Shaping a nanobody against an arsenite methyltransferase

A glutamate in a loop of the target, an arsenite methyltransferase from the Terrabacteria group, sits ringed by polar groups of the starting nanobody. Beside it lie strands and a helix that mix charged and hydrophobic side chains.

The target sequence, possibly one domain of the protein, is: MGKLKRGEVVLDLGCGAGFDSLIAARQVGDTGRVISVDMTPAMLDKTLRGAQDLGLKNVEARLGYLETLPVEDSCIDVVISNGVINLTPDKVQAMREVWRVLKPGGRFRIADIIVHLPVPQSARDDIELWSG

The starting nanobody is: QVQLQESGGGLVQAGGSLRLSCAASGTTISRNNMGWYRQAPGKQREWVAGILPNGETHYADFVKGRFTISRDNAKNTVFLQMNSLKPEDTAVYYCNRYPLGYSWWDDPWGKGTQVTVSS

Structure prediction before any mutation:
């Protein structure tokens, strides 16, 4: 997961059952927030049930696609992803959306499956690969 | 601050039509899941319809086929076209963000717009 700071706003791309979202929610604390995006309603339900079971009140779940994120411009401190970008039909557009939602100085961490696509130079210094 | 102003409600006979509008400020509707909810007296607010940033639309089972959600991004406005109205559709209608996701962080609700369907 890397080091998240208390109070940060985290976006989890393709959250699945929500494991990474729940870990992130604990790390950023009650002054921070996690926005969990998945295209599958059942996965969002699992994420929210997990948050409820753990007493976490800082997790938001949103139905959406990586190529058209339901997120405002320049509002995210950290974007995390566990391999889901590799599965999207348009990886370039997904990366443009990541860029769009990140605050200046924000960072993103892309999970460990390497796909040969351009990553914007401004994002490369902040990329943390997550091995699975 | 997000502000949402619903309009277009009124009294209509069963089988009639209404078009609801939701003017938004403080948020960009094309960057959010936007939707409509309704609340009848003595009942909980319930989701009606939603539209995603990519334009994909979703509807609750009870209204599918009769209602159409749409938006005008240039006017930052969401619409609900309501056809074949039934007395059961009588409610105050509200718009808000994130109707196709669930969050304990709720935006403020607008005042809503009353829809009354007479037999």

Residues are numbered sequentially along each chain, not by an antibody scheme. All structures are computed, and each effect comes from comparing predicted interfaces, not from measurement.

That glutamate is Glu72, and it meets the binder's Thr27, Thr28 and Asn32 in CDR1 and Arg97 in CDR3. CDR2 covers target Leu63, Tyr65, Thr68 and Pro70. Each candidate makes one or two swaps in the parent, the best design so far.

The first candidate, R31H+L100V, has weaker predicted binding. In CDR1, His31 keeps the backbone hydrogen bond to target Val71 but loses arginine's salt bridge to Asp73 and its contact with Glu72. In CDR3, the shorter Val100 no longer reaches target Leu63. Either loss could be responsible.

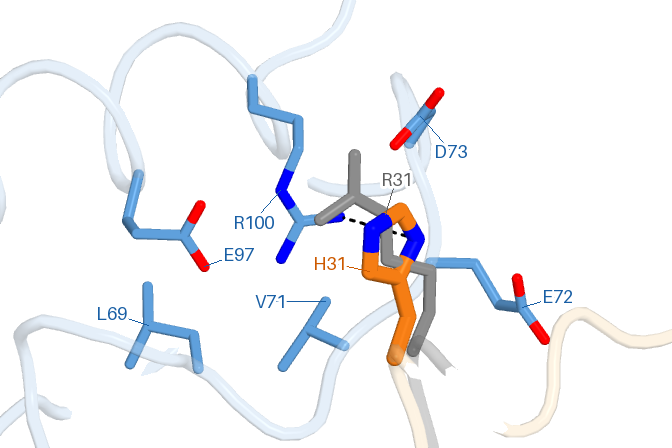
R31H near target Val71, Glu72, Asp73 and Arg100, with the old side chain gray, the new one orange and target residues blue. These views use one predicted model apiece and draw its polar contacts as dashes; a bond that most other predictions lack is treated as absent in the text.

R31V is expected to be a much weaker binder, and the model cannot place it reliably. Valine is short, branched and nonpolar, so it probably cannot replace arginine's reach toward target Asp73.

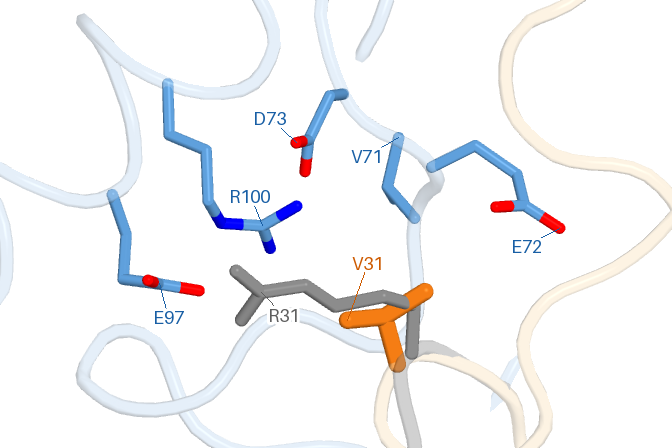
R31V laid onto the parent's pose, near target Glu72 and Asp73.

With R31K+N54D, predicted binding is much weaker, and no dependable complex emerges. Lysine preserves the charge at 31, while Asp54 adds a negative charge where CDR2 rested against target Tyr65 and Thr68. Their effects cannot be separated.

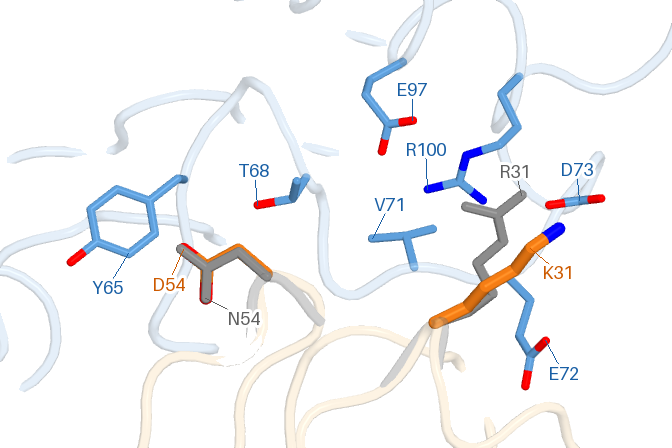
R31K+N54D laid onto the parent's pose, near target Tyr65, Thr68 and Asp73.

N33M+L100W also gives much weaker predicted binding, with an uncertain placement. The binder's Asn33 hydrogen bonded to the backbone of target Leu63, which a methionine side chain is ill suited to do. Tryptophan adds considerable bulk beside the same leucine.

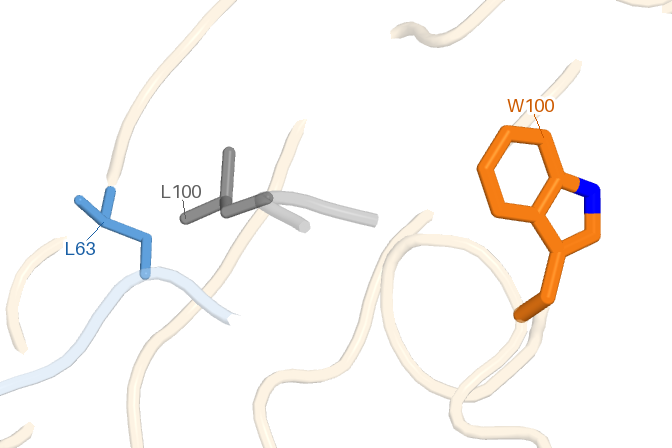
L100W laid onto the parent's pose, beside target Leu63.

For R31K+W105Y, the prediction is much weaker binding and no settled pose. Tyrosine shrinks the CDR3 ring that lay against target Arg33. Both lysine candidates fare poorly, which casts suspicion on Lys31, although neither tests it alone.

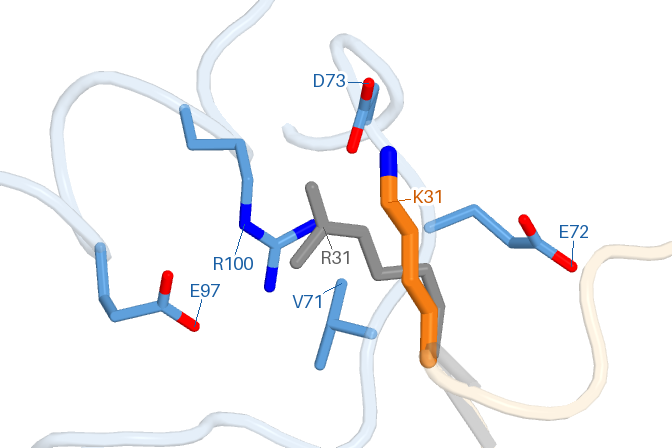
R31K laid onto the parent's pose, near target Glu72, Asp73 and Arg100.

R31S+N54T is expected to bind much more weakly, and its position is unresolved. Serine is probably too short to reach target Asp73, and threonine puts a branched side chain against Tyr65 and Thr68.

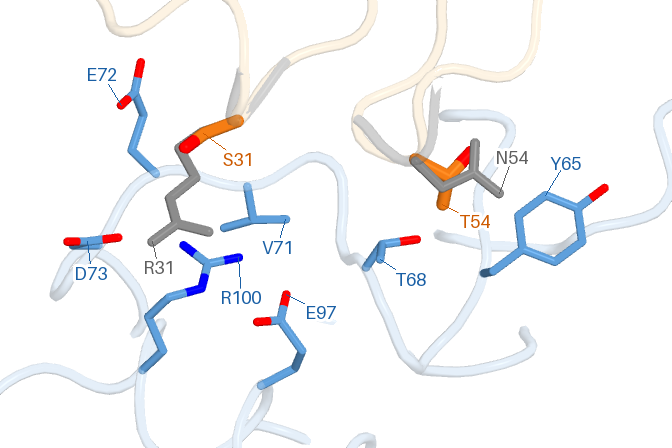
R31S+N54T laid onto the parent's pose, near target Tyr65, Thr68 and Asp73.

L52R+Y98M makes predicted binding much weaker, again without a trustworthy complex. The binder's Leu52 made a hydrophobic contact with target Leu63 and Tyr65, where a charge may be costly. Met98 also removes the ring that touched target Arg62.

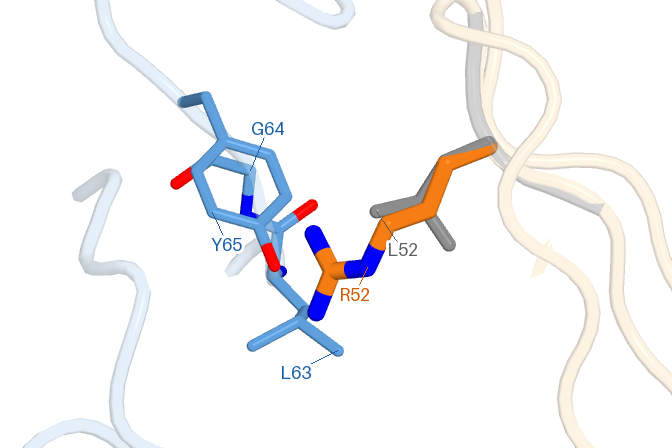
L52R laid onto the parent's pose, near target Leu63 and Tyr65.

P53Y+Y98W is likewise expected to be a much weaker binder, with no reliable placement. Compact Pro53 fitted against target Thr68 and Pro70. Both swaps add bulk, so crowding is a plausible but unproven cause.

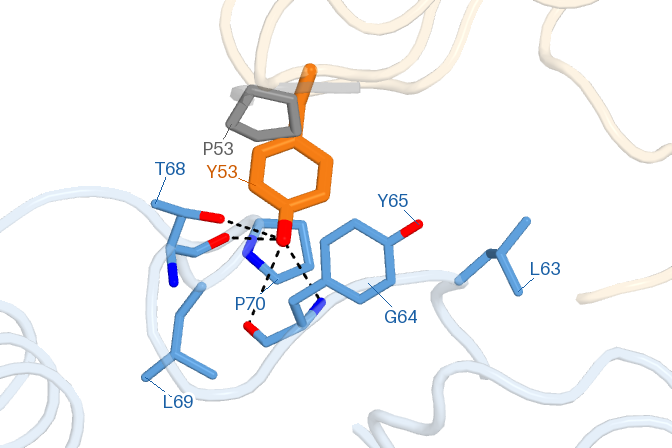
P53Y near target Tyr65, Thr68 and Pro70.

Predicted binding is much weaker for G101V+S103G. In CDR3, Val101 reaches target Leu48, and the binder's Leu100 picks up Leu44. However, Gly103 gives up serine's hydrogen bond to target Glu60, and Trp104 loses its bond to the Lys57 backbone. The new hydrophobic contacts apparently do not compensate.

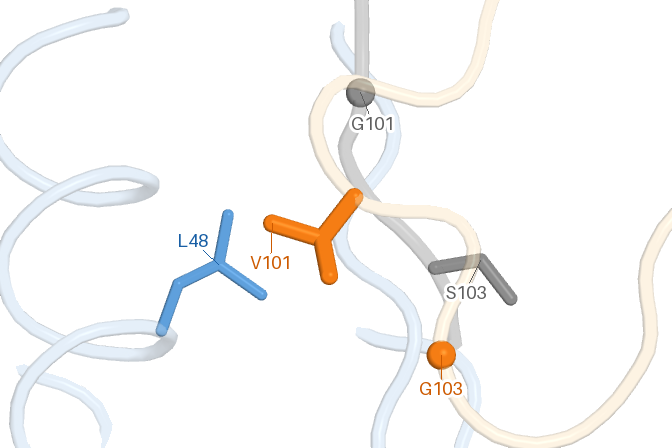
G101V+S103G beside target Leu48, with the parent laid onto the new pose.

L100Y is expected to be a stronger binder. Leucine touched only target Leu63, whereas tyrosine lies against Pro41, Leu44, Asp45 and Leu48 of the helix and Ala61 and Arg62 of the strand. It hydrogen bonds to Asp45 and the Pro41 backbone, and its own backbone pairs with that of Ala61. A ring with a polar tip seems to suit this mixed surface. This candidate becomes the parent.

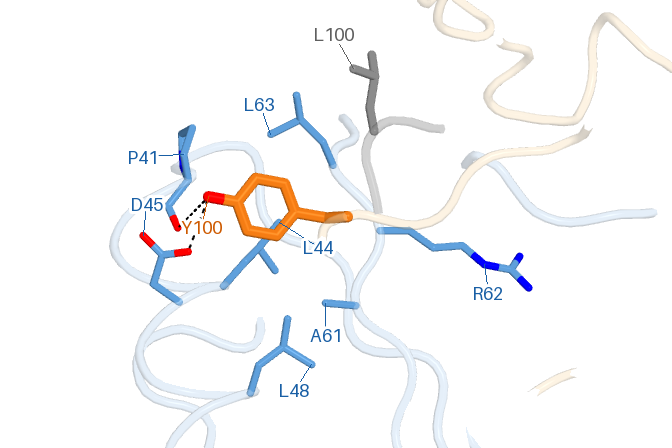
L100Y among target Pro41, Leu44, Asp45, Leu48 and Ala61, with the previous binder laid onto the new pose.

W105R makes predicted binding stronger. In this parent, Trp105 rests against target Arg33 and Glu60. Arginine instead forms a salt bridge with Glu60, which appears to outweigh the nearby positive charge of target Arg62. The swap is carried forward with Tyr100.

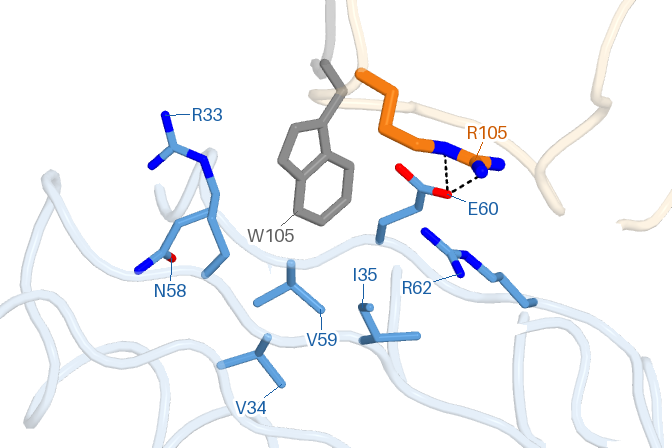
W105R near target Arg33, Glu60 and Arg62.

With R31Q+Y98N, predicted binding is stronger. Gln31 keeps the backbone bond to target Val71, touches Glu72 and Arg100, and replaces the Asp73 salt bridge with a hydrogen bond. Being neutral, it may also relieve repulsion from target Arg100. Position 98 has no persistent target contact in either this parent or the candidate, but an indirect effect remains possible, so the credit belongs to the pair. Both swaps join the parent.

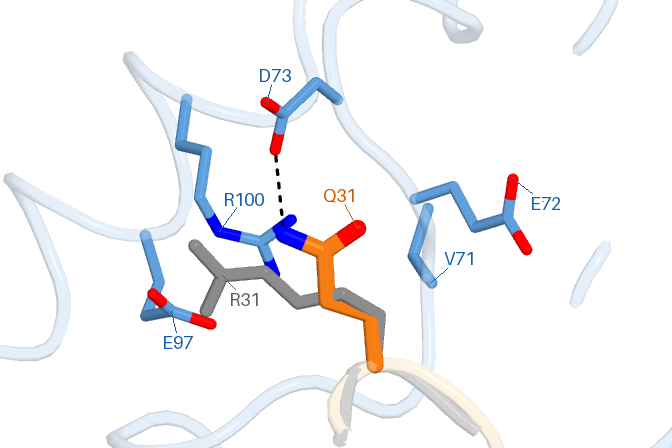
R31Q near target Val71, Glu72, Asp73 and Arg100.

W104M is expected to be a weaker binder. By now the binder's Trp104 spreads across target Arg33, Ile35, Asn58, Val59 and Glu60 and hydrogen bonds to the Val34 backbone. Methionine goes instead to Leu44 and Ala61, the pose shifts, and the binder's Arg97 loses its salt bridge to Glu72. The broad ring probably helps hold the nanobody in place.

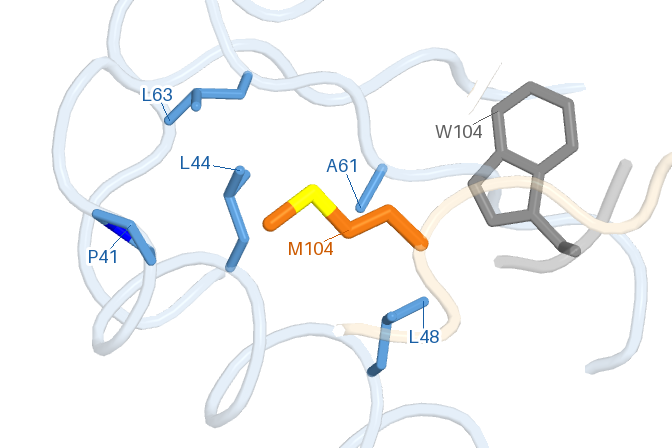
W104M near target Leu44 and Ala61, with the parent laid onto the new pose.

R105T yields weaker predicted binding. Threonine only grazes target Glu60, so the salt bridge disappears, and the binder's Tyr102 lets go of Lys57. Taken with the other swaps here, this suggests that a long, positive side chain serves position 105 well.

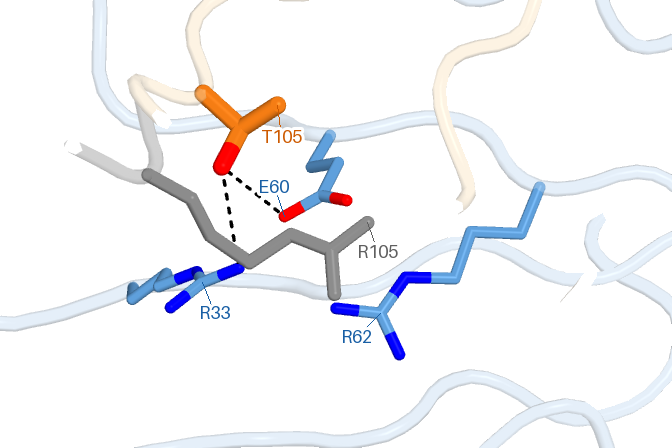
R105T near target Arg33, Glu60 and Arg62.

For G101F, predicted binding is much weaker. Glycine merely brushed target Leu48, whereas phenylalanine settles against Pro41 and Leu63. The binder's Tyr100 loses both its contact and its hydrogen bond with Pro41, suggesting that the new ring displaces its neighbor.

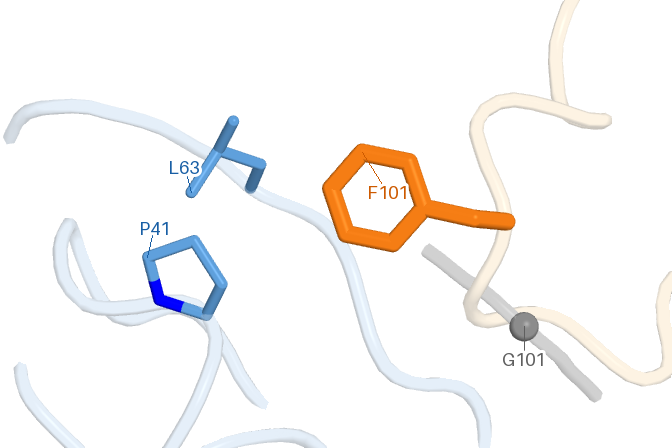
G101F near target Pro41 and Leu63, with the parent laid onto the new pose.

Y100M is expected to be a weaker binder. Methionine touches target Pro41 and Leu63, but tyrosine's hydrogen bonds and its contacts with Leu44, Asp45 and Leu48 are gone. As with leucine, a nonpolar chain appears to make less of this surface.

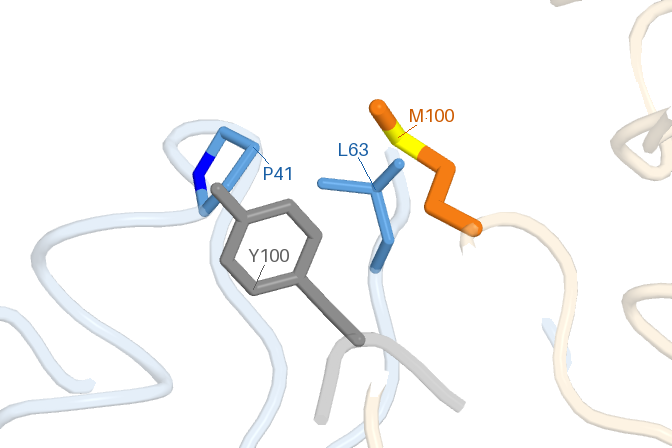
Y100M near target Pro41 and Leu63, with the parent laid onto the new pose.

The best design overall is R31Q+Y98N+L100Y+W105R. Its interface is modelled with confidence, and its predicted binding is much stronger than that of the starting nanobody.

Its sequence is: QVQLQESGGGLVQAGGSLRLSCAASGTTISQNNMGWYRQAPGKQREWVAGILPNGETHYADFVKGRFTISRDNAKNTVFLQMNSLKPEDTAVYYCNRNPYGYSWRDDPWGKGTQVTVSS

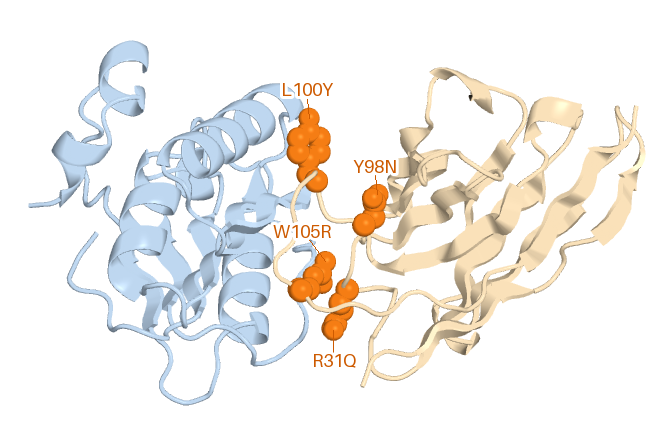
The final complex, with the target pale blue, the binder pale orange and side chains that differ from the start as orange spheres.

Against this target, the predictions favor a CDR3 with tyrosine at 100 to pack and hydrogen bond along the Pro41 to Leu48 helix, tryptophan at 104 to cover the strands, and arginine at 105 to pair with Glu60. Binder position 31 appears to need a long polar side chain that can hydrogen bond to Asp73. It need not be charged, since glutamine serves, at least alongside Asn98.

The favored design also retains Thr27, Thr28, Asn32 and Arg97 around target Glu72, Asn33 against the Leu63 backbone, Ser103 against Glu60, and Leu52, Pro53 and Asn54 over the Tyr65 region. These were either unchanged or changed only in pairs, so their individual importance is less certain. The predictions argue against valine at 31, methionine at 100 or 104, threonine at 105, and bulk in place of Gly101, where the added hydrophobic contacts come with the loss of nearby hydrogen bonds.